# Tuning a nanobody against a Hahella attachment protein

The target is a protein from Hahella, annotated as required for attachment to host cells; the sequence may cover just one domain.

Target sequence: MTTWVLAADTTHARLFSCDTPKGALQELETLTHPINRLMEQKIVSDRNGGMMNGSGNHSYGEADRKKHEEVERFAKRVNERLNEGLNKKQYDKLYILSEPTFLGVLRRQMNSNVRHCVAAEVDKNLTVHPVKDIRGHLPDYL

Starting nanobody: QVQLQESGGGLVQPGGSLRLSCAASGTDYIRSEMGWYRQAPGKERELVASIGVYGDPTYAESVEGRFTISRDNVKNTLYLQMNSLKPEDTAMYYCRDEFYGSWGQGTQVTVSS

Predicted structure:
């Protein structure tokens, strides 16, 4: 029995495995979506200077829609990786720790076979945390 | 930490129905698998029904077709609808959060004439 753990937000998804119920997590891979980070930087910069933005309504709506589309694409890549691992029988149980907005997108796109493996959702963004801290947010017995 | 409080138990006649509720509260509620267990006097606590994160239920053979587990993730409440109750269903019923391994205090169900 192998457990996978996903720690994700809109820009990074870190995937871990654990082969024993009380074992430490082993980092398998990280998926990244650099365009989401660049869009977030532009959005924050625009909003901080946006008092002088005379026609920002169209820019906000279009920028938010483009950001949403890229988040959807990244979530699709993450879900495809989870499905691939399940089809290859690389895990039987899955824990998801994710930034709350991204968690909702992942949940909506997840196919039923992967859904059946999910033991819990933790709505916390732990992607920049050390693996030991991530392990500490999970049950002692995986 | 999560705190669990069961309610809805009582005394009913054979063939009757009860609906158990389990209210979950606490600062760290996690959307996870949950279950109903029962313990009759002199017996070990046994699983009655469980429900996955996304609502998929599993039942013990002894209650399948008679009991229905459900959850409301907005209200953080777990339910067990018990129909066609039998004397052998008499037990203390507990809800359990499988993420923390936490138990409620239990609610008594007694099925007798």

The site centers on the target's strand from Ala120 to Asp123. Around it lie Tyr95 on another strand, helical residues Arg107, Arg115, His116 and His137, and loop residues Val118, Ala119, Lys124, Leu138 and Pro139.

All structures and binding effects here are computed, not measured. Every swap is in the binder, and each mutant is built on the best design so far and compared with it. Numbering is sequential along each chain and follows no antibody scheme.

## R31W

Honestly, the R31W mutant looks like a step backward in predicted binding. In CDR1, Arg31 sits near the target's like-charged Arg107 and makes a backbone hydrogen bond with its Glu121. Tryptophan removes the charge and keeps the bond, but its bulk earns no new packing.

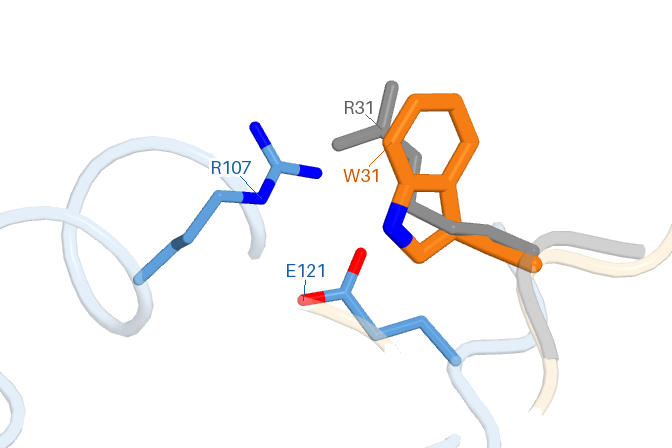
R31W beside target Arg107 and Glu121, with the old side chain gray, the new one orange and target residues blue. The close-ups each come from a single predicted structure, whose polar contacts are dashed; the text counts only contacts that most of the models share.

## Y54V

The model suggests that Y54V leaves affinity far lower than before. Tyr54, in CDR2, rests against the target's Arg107, Arg115, Val118 and Glu121, and hydrogen-bonds to Glu121. Valine has neither the reach nor the hydroxyl, and no reliable binding arrangement emerges.

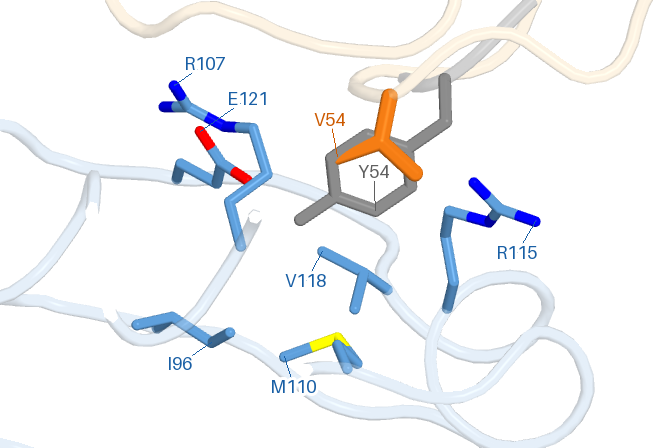
Y54V among target Arg107, Arg115, Val118 and Glu121.

## D28W and E33M

With D28W and E33M in CDR1, the binder is expected to outbind the best design so far. Asp28 only grazed the target's Lys124, and Trp28 makes no lasting contact. Met33 keeps the backbone bond to the target's Ala119 and adds nonpolar packing there, while the binder's Val53 loses its own. The binder's Tyr29 also settles against target Val122. Neither swap can be credited alone, and both carry forward.

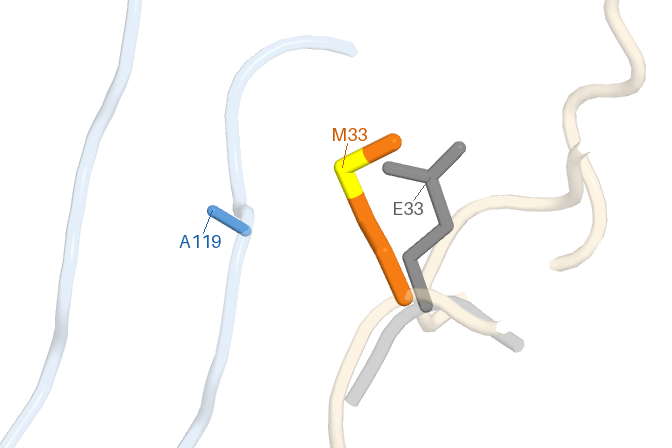
E33M beside target Ala119.

## F99W

The interface after F99W is plausibly much less stable. Phe99, in CDR3, fills a largely hydrophobic patch formed by the target's Tyr95, Ala120, Val122, Leu138 and Pro139. Tryptophan touches the same residues, but the binder's Tyr29 loses its hold on target Val122 and Asp123, and its Asp56 loses a hydrogen bond to target His116. The larger ring may push the binder out of place.

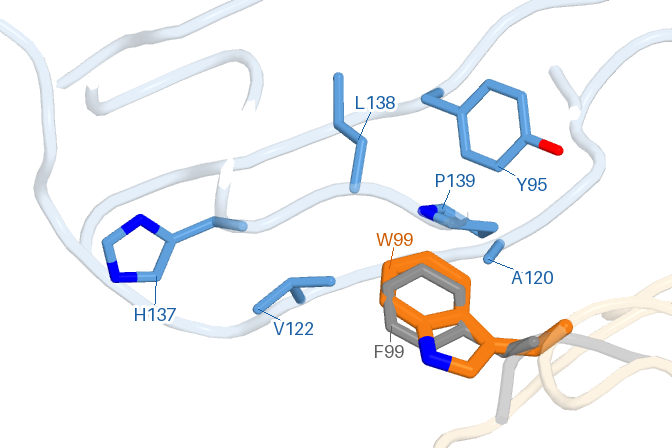
F99W among target Tyr95, Ala120, Val122, Leu138 and Pro139.

## I30N

The I30N mutant looks like a setback for predicted binding. Ile30 in CDR1 lies against the target's Val122, whereas polar asparagine only skims that strand. The binder's Arg31 and Val53 gain some packing, but Tyr29 and Asp56 lose contacts. Val122 probably favors a nonpolar partner.

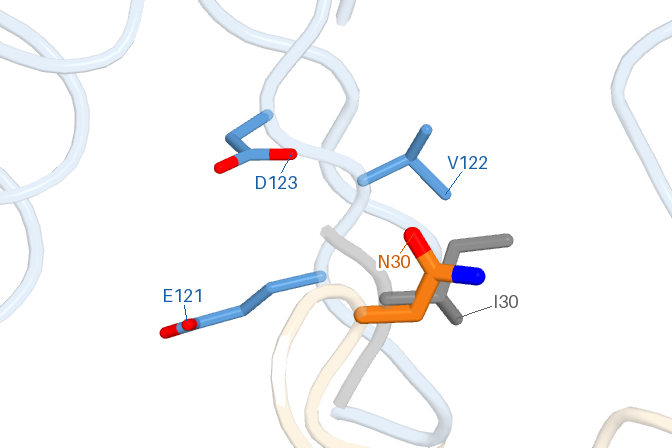
I30N beside target Glu121, Val122 and Asp123.

## I30V, G52T and Y100F

The model suggests that I30V, G52T and Y100F together raise affinity. Val30 preserves the hydrophobic contact with target Val122. In CDR2, Thr52 just reaches target His116, where glycine had no steady contact. Position 100 in CDR3 has no stable contact with either ring. These small changes do not reveal the source of the gain. All three swaps are kept.

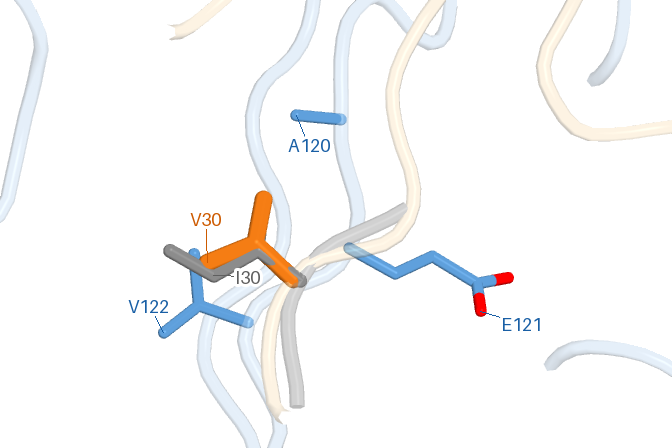
I30V beside target Ala120, Glu121 and Val122.

## V30P and Y54G

With V30P and Y54G, the binder is predicted to fall far behind the best design so far. No dependable complex emerges. Proline constrains the backbone beside target Val122, while glycine removes the whole Tyr54 side chain, which by now also touches target Met110. Given Y54V, losing the ring could be enough.

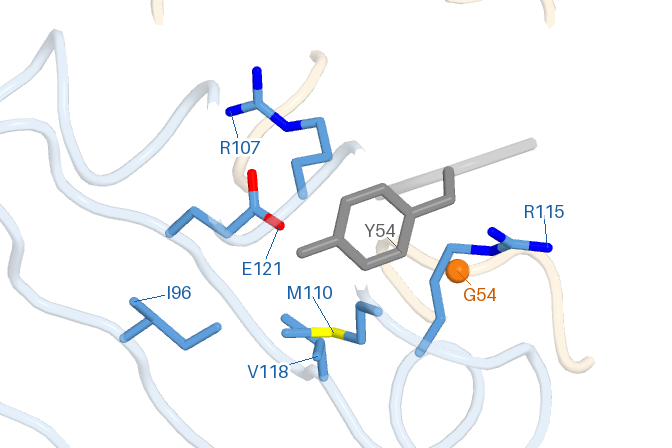
Y54G among target Arg107, Met110, Arg115, Val118 and Glu121.

## F99K

The interface after F99K is plausibly far less stable, and the binder cannot be placed with confidence. Lysine puts a flexible, charged chain where a flat ring met the target's Tyr95, Val122 and Leu138. Burying that charge would likely be costly.

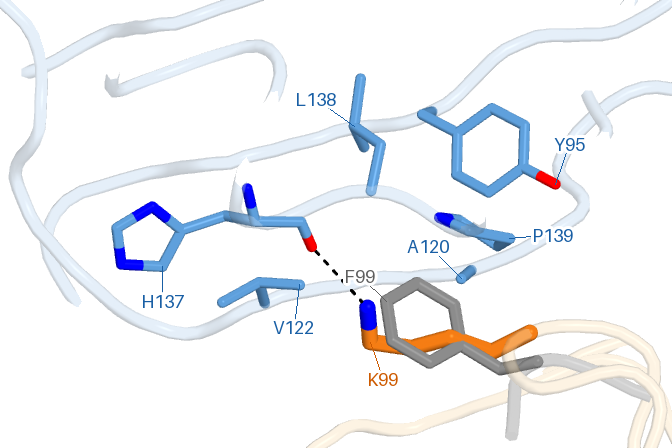
F99K among target Tyr95, Ala120, Val122, Leu138 and Pro139.

## V30P, R31T and Y54I

Honestly, the mutant with V30P, R31T and Y54I looks like a large step backward in predicted binding, again without a trustworthy arrangement. Val30 is no longer there to meet target Val122, and threonine cannot make the salt bridge Arg31 now forms with target Glu121. Isoleucine lacks Tyr54's ring and hydroxyl. The three effects cannot be separated.

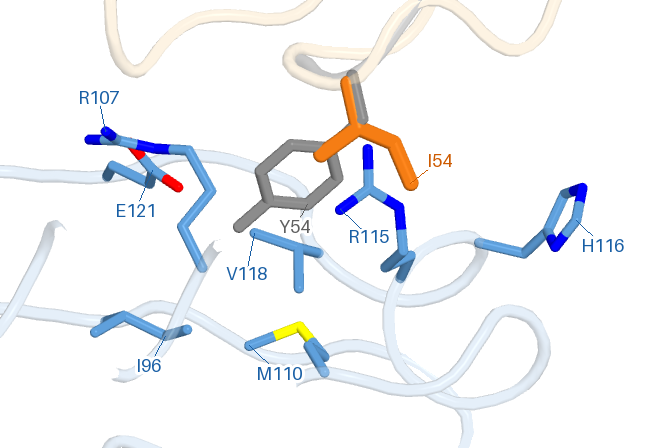
Y54I laid onto the earlier design's pose, among target Arg107, Arg115, Val118 and Glu121.

## Y29E

The model suggests that Y29E leaves affinity about where it was. Tyr29 in CDR1 leans on the target's Val122 and Lys124 and makes a backbone bond with its Asp123. Glutamate keeps the bond and trades the packing for a salt bridge to Lys124, while the binder's Thr52 gains packing on target His116. Tyr29 stays.

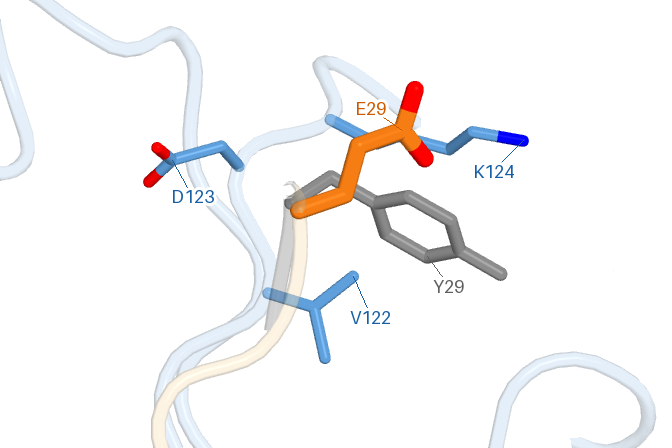
Y29E beside target Val122, Asp123 and Lys124.

## R31K and Y54D

With R31K and Y54D, the binder is expected to underperform the best design so far by a wide margin. Lys31 keeps the backbone bond to target Glu121 but loses the salt bridge. Asp54 pairs with target Arg115, yet gives up tyrosine's other contacts. A charge pair seems a poor substitute for broad packing, though both swaps may contribute.

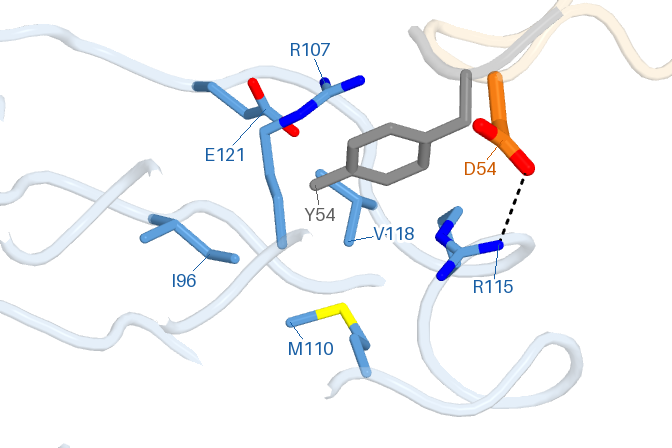
Y54D among target Arg107, Arg115, Val118 and Glu121.

## Y29P and D56K

The interface after Y29P and D56K is plausibly less stable. Pro29 keeps the backbone bond to target Asp123 and packs there instead of on Val122 and Lys124. In CDR2, Lys56 touches target His116 as aspartate did, but brings positive charge toward a region that includes the target's Arg115. Either swap could be responsible.

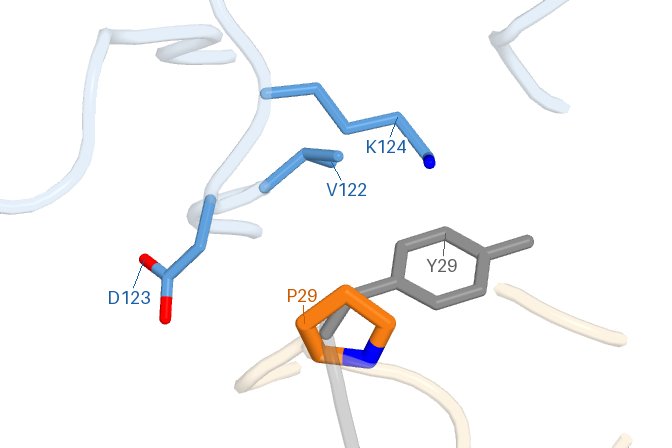
Y29P beside target Val122, Asp123 and Lys124.

## D56G

The D56G mutant looks like an improvement in predicted binding. Glycine hardly touches target His116, where Asp56 packed. The binder's Thr52 now packs on His116 and hydrogen-bonds to its backbone, and Met33 regains packing on target Ala119, although Val53 loses contact with target Glu121. Removing the side chain may let CDR2 seat better. This swap carries forward.

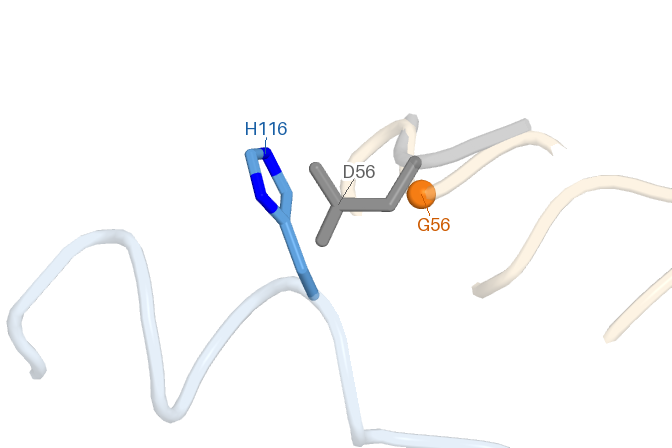
D56G beside target His116, with the old binder laid onto the new pose.

## Y29S

The model suggests that Y29S leaves affinity essentially unchanged. Serine gives up the packing on target Val122 and Lys124 but keeps the backbone bond to Asp123, so the ring appears dispensable. The swap is not adopted.

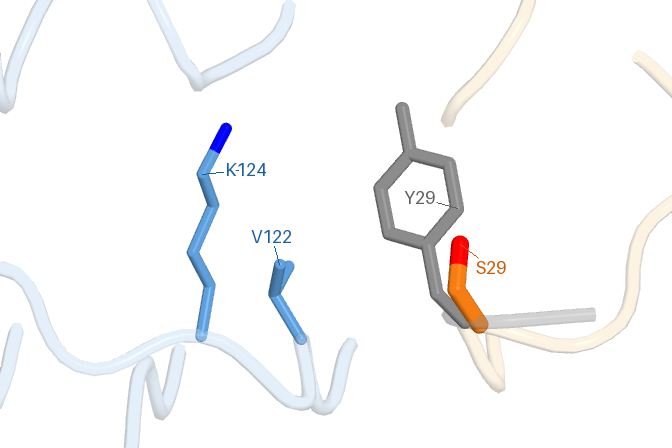
Y29S beside target Val122 and Lys124.

## Y29R

With Y29R, the binder is predicted to track the best design so far closely. Arginine holds the same backbone bond and shifts its packing to target Asp123. Position 29 evidently accepts either charge, and tyrosine remains.

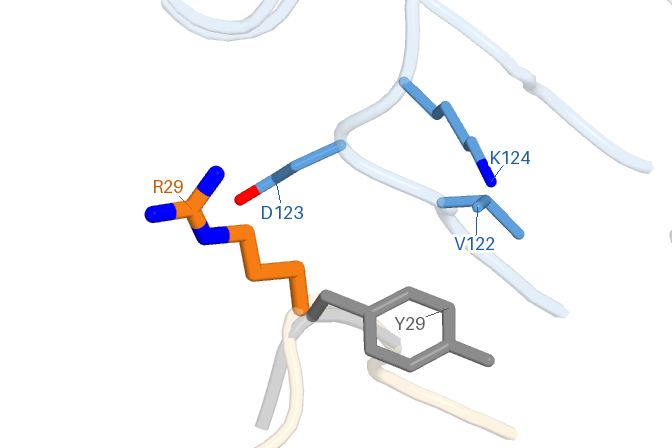
Y29R beside target Val122, Asp123 and Lys124.

## R31S and T52E

The interface after R31S and T52E is plausibly much less stable. Ser31 retains the backbone bond to target Glu121. Glu52 only brushes target His116, losing threonine's hydrogen bond there and its packing on His116 and Val118. The binder's Met33 and Val53 also lose contacts along target Val118 to Ala120. This points toward T52E, though the swap is not tested alone.

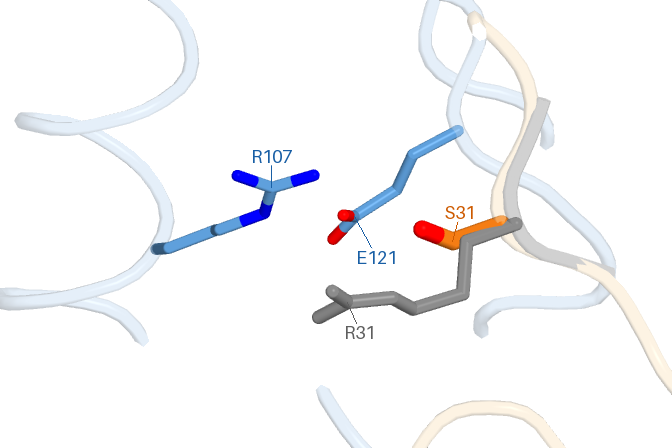
R31S beside target Arg107 and Glu121.

## Y29E and R31I

The mutant with Y29E and R31I looks like a wash in predicted binding. Both positions keep their backbone bonds, to target Asp123 and Glu121 respectively. Glu29 drops tyrosine's packing, while Ile31 packs against Glu121 and removes the charge near target Arg107. The binder's Ser32 gains contact with target Ala120. Arginine thus seems replaceable here, but neither swap is kept.

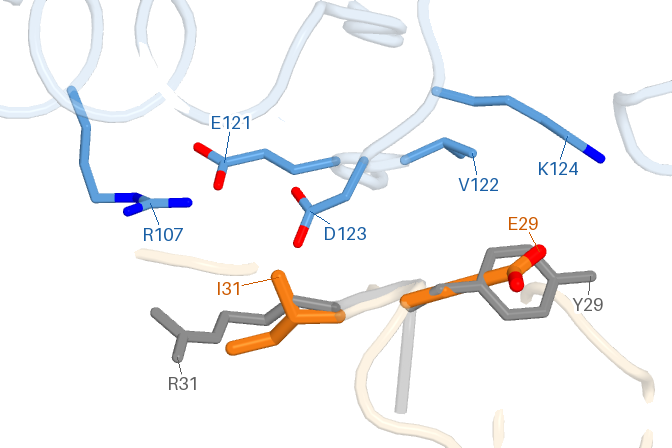
Y29E and R31I beside target Arg107, Glu121, Val122, Asp123 and Lys124.

## The final design

The best design overall carries D28W, I30V, E33M, G52T, D56G and Y100F. It is predicted to bind far better than the start, with a confidently modelled interface.

Final nanobody: QVQLQESGGGLVQPGGSLRLSCAASGTWYVRSMMGWYRQAPGKERELVASITVYGGPTYAESVEGRFTISRDNVKNTLYLQMNSLKPEDTAMYYCRDEFFGSWGQGTQVTVSS

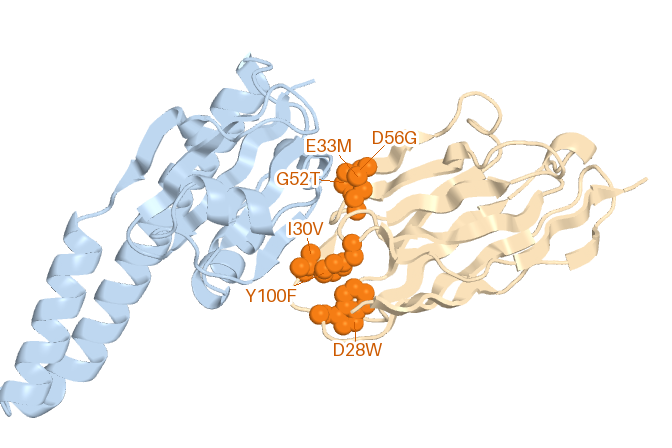
The final complex, with the target pale blue, the binder pale orange and side chains that differ from the start as orange spheres.

## What this target wants from a binder

The predictions favor two aromatic anchors. The binder's Tyr54 spans the target's Arg107, Arg115, Val118 and Glu121, hydrogen-bonding to Arg107 and Glu121 in the final design; every mutant lacking it fares far worse. The binder's Phe99 suits the patch around target Tyr95, Val122 and Leu138, where both extra bulk and positive charge are strongly disfavored.

Backbone hydrogen bonds supply the rest of the framework, joining binder positions 29, 31, 33 and 53 to target Asp123, Glu121, Ala119 and Val118 respectively. Position 29 tolerates varied side chains, and position 31 accepts arginine or, alongside Glu29, isoleucine, but not tryptophan. Position 30 favors valine or isoleucine against target Val122 over polar asparagine. Met33 adds packing on target Ala119, though its benefit is never isolated.

Near target His116, the predictions favor a compact CDR2, with threonine at 52 and glycine at 56. Long charged side chains at those positions, and proline at 29 or 30, appear only in poorer mutants with several swaps, so treat them with caution.